Side-chain changes in a nanobody designed against a DUF6683 protein

The target is a DUF6683 family protein from Halomonas desiderata.

Target sequence: MASQFDELLRYNQMDPTDLADALTAYTVVMWLVANDRLDGQSDPARLKAVSEQIGPQFRAAPELRSLSPEQRAAEYERVAAMSLYGIAAYTAFEQKGDRSAKAELQAAAQESMQRVGWDLAALDITHRGFKPRR

Starting nanobody, numbered sequentially along the chain: QVQLQESGGGSVQPGGSLTLSCAASGYTNNIIVMGWFRQAPGKENEGVAAIIVDGGPTTYADSVKGRFTISRDNAKDTVYLRMNSLKPEDTAIYYCASHNLGLGFGEIIRYWGQGTQVTVSS

The predicted pose of the binder on its target:
């Protein structure tokens, strides 16, 4: 599963050795899940805009700068696993039409990101990155 | 490319049991979900059961919950659907499906098997 995440990052011109890029990708996945947008219609320009907007914030974060190489690798693996699980769970619940399980997954994605300051339900992905939903 | 081969279909009496299997081959590294759909005559496809291939939970349609069990073997390339307490309304062609992670964010590529007939009648 981690190698699938590495390939996803590389294809989207992100660095699979960079925890900030992994966290950026995770944030996008959580937004797609929470907003019912995991439909395969991603726009590369919007993804690039998000990366340019939030990647520097992750790289500047003291919590990330203080990690040892081993801690950084462990966190990357955790972020990759959470990202792929979100995609797979959403896909499985959509296949069956399990609205209750899907809603629980979406609420979990929203709650996890709110703990770090991101209200996914209040945001759209635009060509300028995340912006407040009007 | 992923190729899916179903087996285990057949005819049973109401209350009987069958186990379907689906072997995946080809480029299986990107499979993230496998599952079963069914199509009864004159009806649209219905998702029956799905399993997340990396040890995640299983999910079922309400109409089969408690009667059907999806599982995956240790090889991770074969899934099974154990169907107990079969009813005439379970009669359908059952299709195995794989959902593969694509390279774009949010991209899911789906592959289908050829289908296997299950008939439940007296």
């Amino acid at each position: 599963m981690a190698s699938q995440f590495d390939e996803l990052l590389r294809y989207n011109q992100m660095d699979p050795t960079d925890l900030a890029d992994a966290l950026t990708a995770y944030t996008v996945v959580m937004w797609l899940v929470a907003n019912d947008r995991l439909d395969g219609q991603s726009d590369p320009a919007r993804l690039k805009a998000v990366s340019e907007q939030i990647g520097p914030q992750f790289r500047a974060a003291p919590e990330l700068r203080s990690l040892s190489p081993e801690q950084r690798a462990a966190e990357y693996e955790r972020v990759a696993a959470m990202s792929l699980y979100g995609i797979a769970a959403y896909t499985a619940f959509e296949q069956k039409g399990d609205r209750s399980a899907k809603a629980e997954l979406q609420a979990a994605a929203q709650e996890s990101m709110q703990r770090v300051g991101w209200d996914l339900a209040a945001l759209d992905i635009t060509h300028r990155g995340f912006k407040p939903r009007r | 490319q992923v190729q899916l081969q179903e087996s285990g279909g057949g005819s049973v009496q109401p209350g009987g049991s069958l186990t379907l299997s689906c072997a995946a081959s080809g480029y299986t590294n990107n499979i993230i979900v496998m599952g079963w759909f069914r199509q009864a005559p004159g009806k649209e496809n219905e998702g029956v059961a799905a399993i997340i291939v990396d040890g995640g939970p299983t999910t079922y349609a309400d109409s089969v919950k408690g009667r059907f069990t999806i599982s995956r073997d240790n090889a991770k390339d074969t899934v099974y659907l154990r169907m107990n307490s079969l009813k005439p309304e379970d009669t359908a062609i059952y299709y195995c499906a794989s959902h593969n992670l694509g390279l774009g964010f949010g991209e899911i590529i789906r592959y289908w098997g050829q289908g296997t007939q299950v008939t439940v009648s007296s």

All structures and binding effects described here are computed, and none has been measured.

The first candidate changes binder Asp54 to Leu in CDR2 and Leu103 to Tyr in CDR3. Asp54 lies against target Met1, while Leu103 rests on target Tyr11 and makes a backbone hydrogen bond to Asn12. The pair is predicted to be beneficial and becomes the parent, the design on which further mutations are made. Both new residues keep these contacts, while binder Phe105 gains target Met14 and binder Pro57 eases away from target Tyr85. Leucine plausibly suits a nonpolar methionine, and tyrosine an aromatic neighbour, but their contributions cannot be separated.

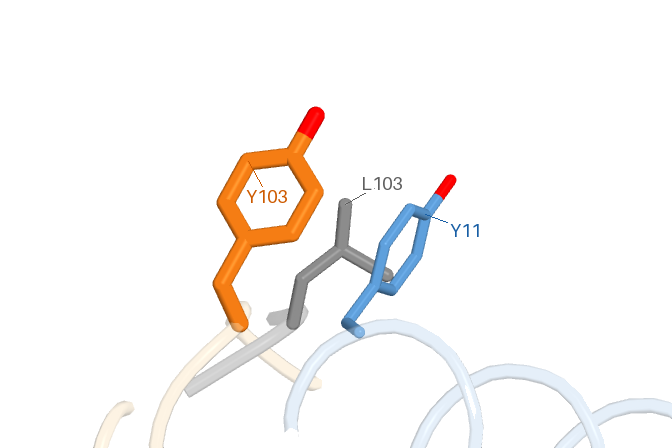
Binder Leu103 to Tyr beside target Tyr11, with the old side chain gray, the new one orange and target residues blue. These views use one predicted model apiece and draw its polar contacts as dashes; the description keeps to bonds found in a majority of the models.

Next, binder Gly102, a CDR3 residue that grazes target Leu8, changes to Ala. Predicted binding is reduced, so glycine stays. Alanine remains just as marginal to Leu8, and CDR2 even gains contacts with target Tyr85 and Asp98. The contacts do not explain the loss, though the loop may need glycine's backbone freedom.

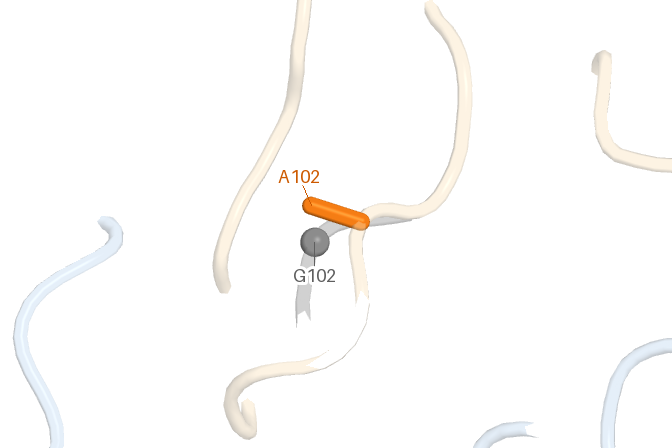
Binder Gly102 to Ala, with no target residue near enough to draw.

Binder Leu101 to Val and Tyr103 to Lys alter CDR3 side chains that meet target Ile87 and Tyr11, respectively. This candidate ranks far worse than the parent and is dropped. It cannot be placed reliably on the target, so its contacts are unknown. Shortening one side chain and putting a charge on the other may remove nonpolar packing against the target's helices.

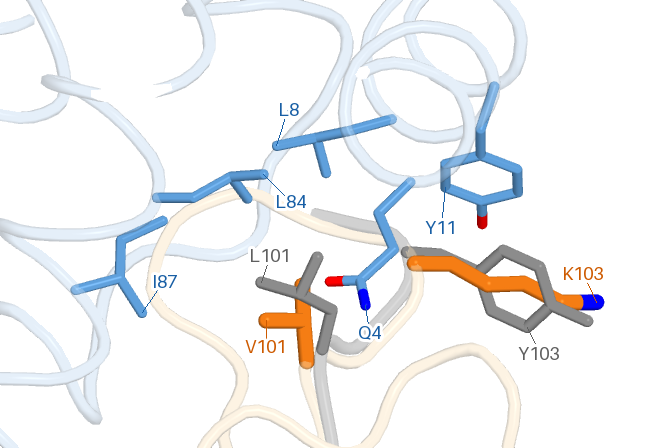
Binder Leu101 to Val and Tyr103 to Lys, with target Gln4, Leu8, Tyr11, Leu84 and Ile87.

Another candidate combines binder Val33 to Leu in CDR1 with Gly106 to Val in CDR3. Val33 sits on target Ala88, Thr91 and Ala92, and Gly106 skims target Leu32, Leu38, Asp39 and Gly40. The combination is predicted to be deleterious and is not kept. Its position on the target is uncertain. Both mutations add bulk, so crowding at either site is a possible cause.

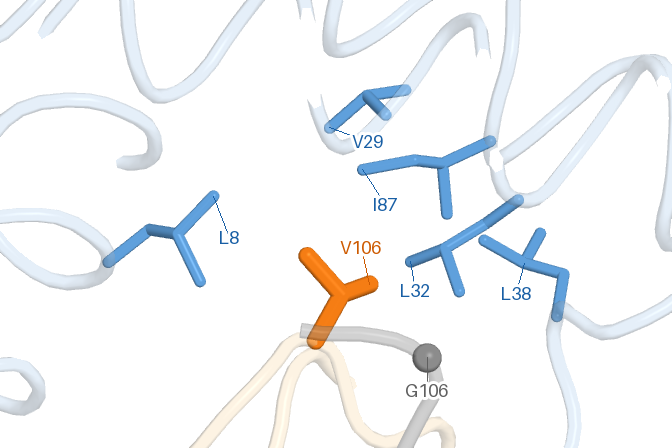
Binder Gly106 to Val, with target Leu8, Val29, Leu32, Leu38 and Ile87.

Binder Phe105 to Ser replaces a CDR3 ring lying among target Leu8, Asn12, Met14, Ala25, Val28 and Leu47. The mutation is predicted to weaken binding greatly, and the parent stands. No dependable model of the complex emerges. A small polar side chain would probably leave this largely hydrophobic pocket unfilled.

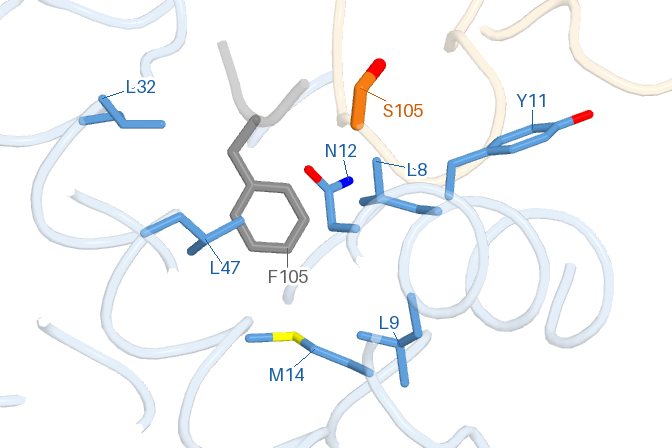
Binder Phe105 to Ser, overlaid on the parent's pose, with target Leu8, Leu9, Tyr11, Asn12, Met14, Leu32 and Leu47.

Binder Val33 to Tyr comes together with Leu101 to Met. The old residues cover one target helix, Val33 at Ala88, Thr91 and Ala92, and Leu101 at Ile87. The candidate is far inferior by the score and is set aside. Its binding geometry is unresolved. Both candidates that enlarge Val33 rank worse, which suggests little room over the target alanines, although each carries a second mutation.

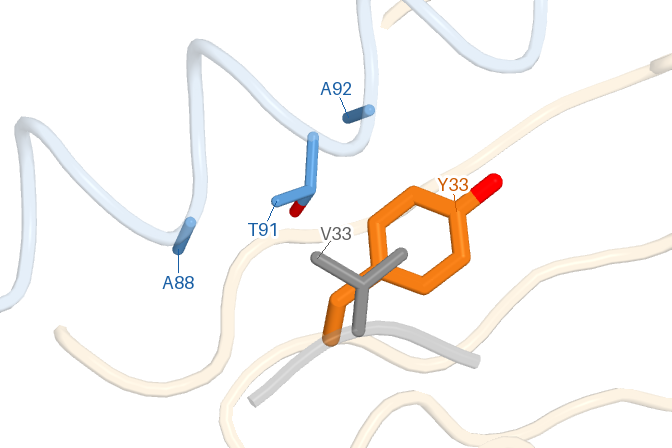
Binder Val33 to Tyr, with target Ala88, Thr91 and Ala92.

Binder Phe105, in the pocket lined by target Leu8, Asn12, Met14, Ala25, Val28 and Leu47, now changes to Ile. Predicted binding is improved, making this the new parent. Ile105 retains Leu8, Ala25, Val28 and Leu47. Binder Leu101 also gains target Leu8 and Leu84, and binder Ile108 settles against target Asp39. Taken with the serine result, this suggests that the pocket needs a hydrophobic side chain, and that one more compact than phenylalanine lets the surrounding loop fit more closely.

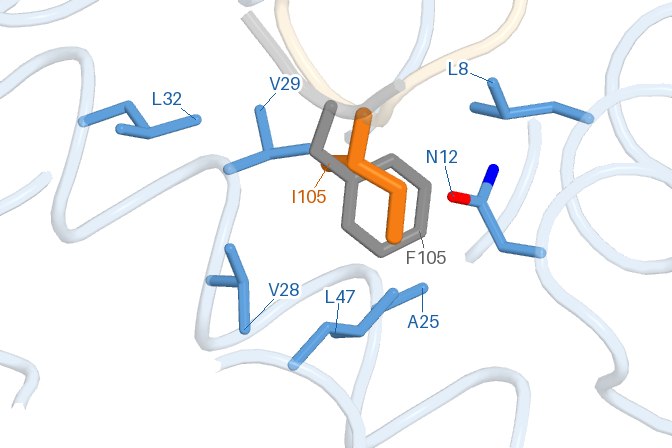
Binder Phe105 to Ile, with target Leu8, Asn12, Ala25, Val28, Val29, Leu32 and Leu47.

Binder Glu107 to Arg reverses the charge of a CDR3 residue that touches and hydrogen bonds to target Ser42. The candidate ranks worse, and glutamate is retained. Arg107 only brushes target Asp39 and Gly40, and binder Leu101 loses target Leu8. Giving up these contacts may contribute, and no salt bridge to Asp39 appears in compensation.

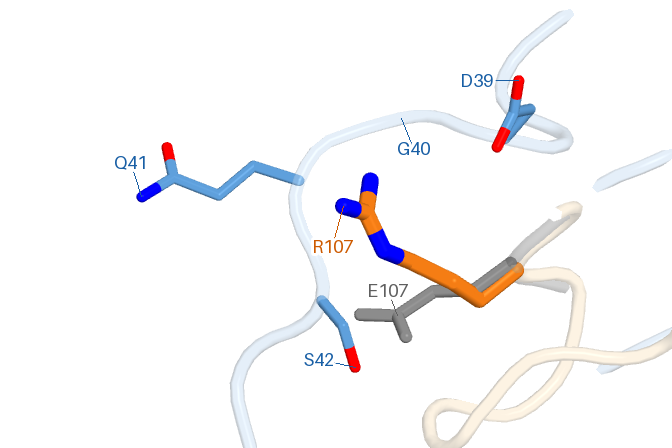
Binder Glu107 to Arg, with target Asp39, Gly40, Gln41 and Ser42.

Binder Gly104 to Glu adds a side chain where CDR3 passes lightly over target Leu8, Asn12 and Ser42. The mutation is predicted to be deleterious and is discarded. Glu104 meets target Tyr11, Ser42 and Pro44 and hydrogen bonds to Ser42, but binder Glu107 loses its hold on that serine. The two glutamates may compete for one partner, so a new contact need not be a net gain.

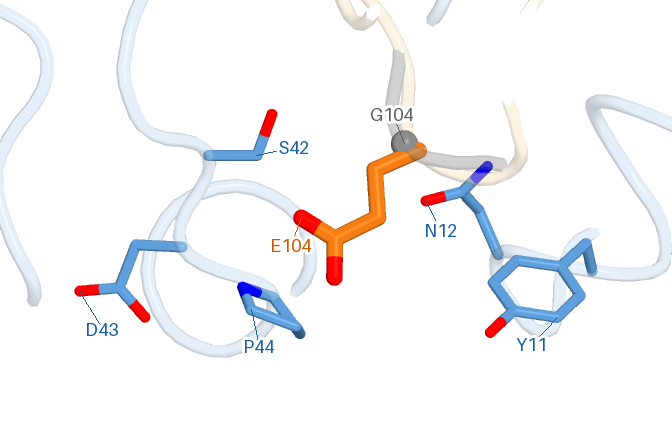
Binder Gly104 to Glu, with target Tyr11, Asn12, Ser42, Asp43 and Pro44.

The next candidate carries binder Pro57 to Asp in CDR2 and Ile108 to Val in CDR3. Pro57 scarcely reaches target Tyr85, while Ile108 lies against target Asp39 and makes a backbone hydrogen bond to it. Together the mutations are predicted to strengthen binding, and both are carried forward. Asp57 hydrogen bonds to Tyr85, and binder Ile52 gains target Phe93. Val108 only skims target Ile87 and Thr91, while binder Gly106 and Glu107 lose their bonds to target Asp39 and Ser42. A carboxylate is a good partner for a tyrosine hydroxyl and may outweigh these losses, but neither mutation is tested alone.

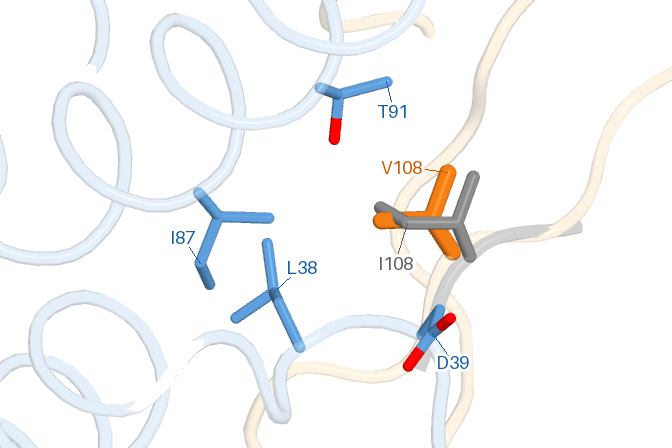
Binder Ile108 to Val, with target Leu38, Asp39, Ile87 and Thr91.

Binder Glu107 to Arg is tried on this parent, where the glutamate has no consistent target contact. Predicted binding is reduced, and Glu107 stays. The arginine does reach target Ser42. Since arginine ranks worse whether or not the glutamate starts with a hydrogen bond, that bond cannot be the whole explanation, and charge or size may matter.

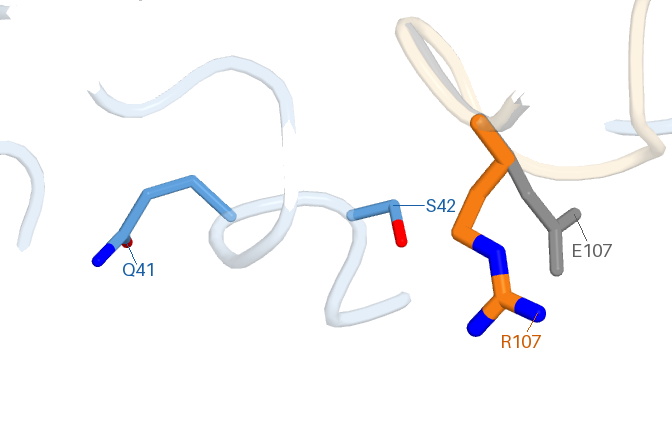
Binder Glu107 to Arg, with target Gln41 and Ser42.

In CDR1, binder Asn30 to Lys alters a residue at the fringe of target Gln4 and Glu7. The mutation is predicted to be neutral, and the parent is kept. Lys30 has the same faint contacts and forms no salt bridge with Glu7, perhaps because it remains mostly in solvent.

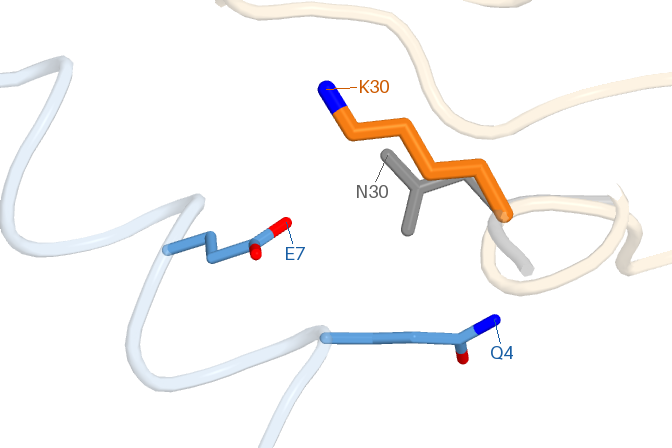
Binder Asn30 to Lys, with target Gln4 and Glu7.

Binder Gly104 to Glu is now paired with Arg110 to Lys, also in CDR3. Gly104 lies loosely by target Leu8, Tyr11, Asn12 and Ser42, and Arg110 just reaches target Gln95. Predicted binding is essentially unchanged, and neither mutation is adopted. Both new residues keep those light contacts, with Glu104 also brushing target Pro44. In this parent binder Glu107 has no bond to Ser42 to lose, which may make Glu104 tolerable, though Lys110 could also offset a cost.

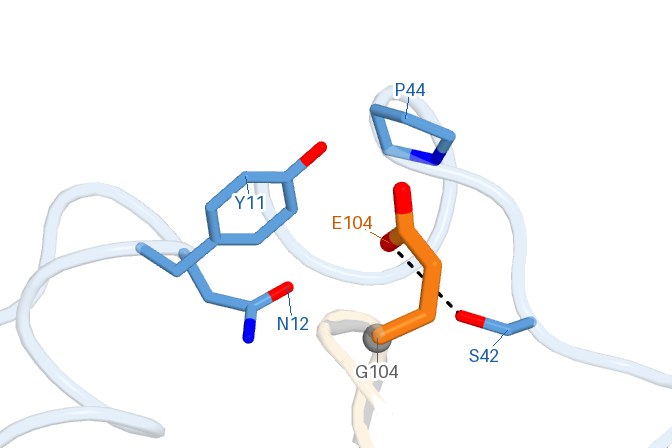
Binder Gly104 to Glu, with target Tyr11, Asn12, Ser42 and Pro44.

Binder Asn29 to Asp changes a CDR1 residue whose backbone hydrogen bonds to target Gln4. The candidate ranks about level with the parent, which stays in place. Asp29 makes the same bond, probably because a main-chain interaction depends little on which of two similarly shaped side chains is present.

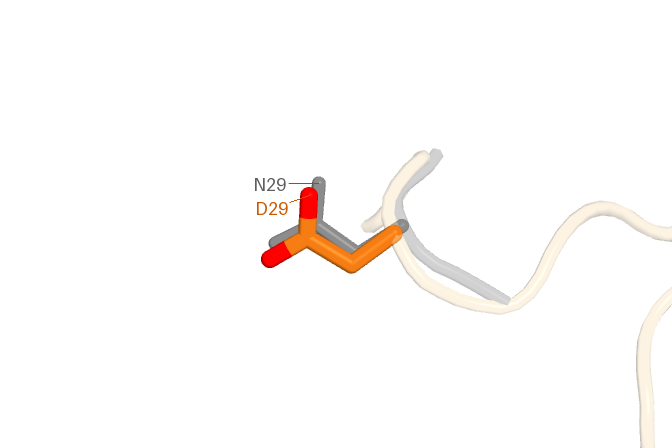
Binder Asn29 to Asp, with no target residue near enough to draw.

Binder His99 to Val replaces a CDR3 residue that contacts target Thr91 and Gln95 and hydrogen bonds to the latter. This candidate is superior by the score and becomes the parent. Val99 keeps only Thr91, but binder Gly106 regains its backbone bond to target Asp39, and binder Glu107 bonds to both the backbone and side chain of target Ser42. The smaller residue may let CDR3 seat better against that target loop.

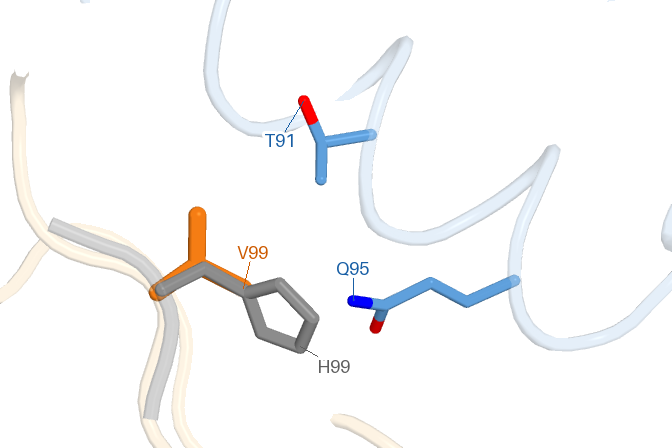
Binder His99 to Val, with target Thr91 and Gln95.

Binder Ile52 to Phe in CDR2 is combined with Arg110 to Tyr. Ile52 nestles among target Tyr85, Ala88, Ala89, Ala92 and Phe93, and in this parent Arg110 forms a salt bridge with target Asp39. The pair is predicted to be strongly deleterious and is rejected. The modelled complex is too uncertain to show new contacts. A ring at position 52 may crowd the helix, and tyrosine cannot make the salt bridge, so either mutation could be responsible.

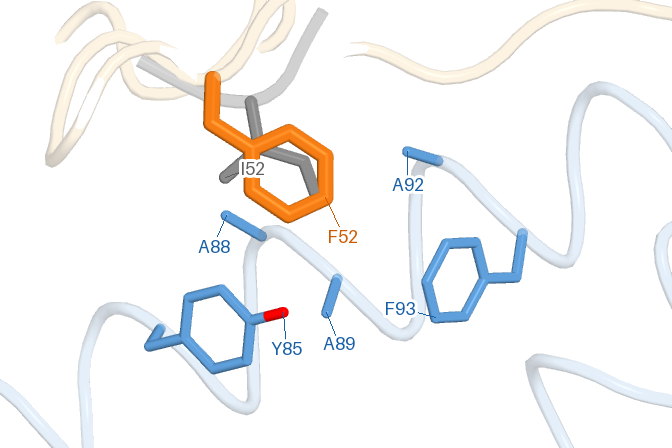
Binder Ile52 to Phe, with target Tyr85, Ala88, Ala89, Ala92 and Phe93.

The best design carries Asp54 to Leu, Pro57 to Asp, His99 to Val, Leu103 to Tyr, Phe105 to Ile and Ile108 to Val. It ranks far better than the starting nanobody, and its interface is predicted with confidence.

Final sequence: QVQLQESGGGSVQPGGSLTLSCAASGYTNNIIVMGWFRQAPGKENEGVAAIIVLGGDTTYADSVKGRFTISRDNAKDTVYLRMNSLKPEDTAIYYCASVNLGYGIGEVIRYWGQGTQVTVSS

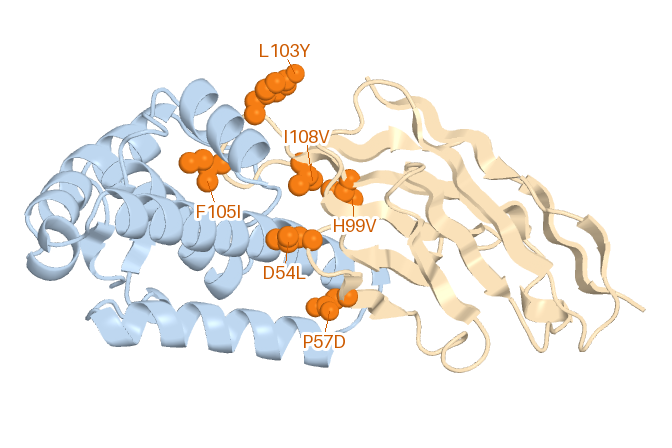
The whole final complex, with the target pale blue, the binder pale orange and side chains that differ from the start as orange spheres.

Against this target, the predictions favor nonpolar side chains of moderate size on the helices. The clearest cases, each tested alone, are isoleucine at binder position 105, in the pocket of target Leu8, Ala25, Val28 and Leu47, and valine at 99, against target Thr91. Binder Ile32, Val33, Ile52, Leu54 and Leu101 cover the helical face from target Ala81 to Phe93, while binder Tyr103 meets target Tyr11, although none of these is tested in isolation.

Around this core, the favored design supplies polar partners: binder Asp57 for target Tyr85, Thr59 for target Asp98, Glu107 for target Ser42, and Arg110 and the Gly106 backbone for target Asp39. The predictions argue against serine at binder position 105, alanine at 102 and arginine at 107, and show no gain from new charges at 29, 30 or 104. On the weaker evidence of paired mutations, they also disfavor extra bulk at 33, 52 and 106, valine or methionine at 101, lysine at 103 and tyrosine at 110.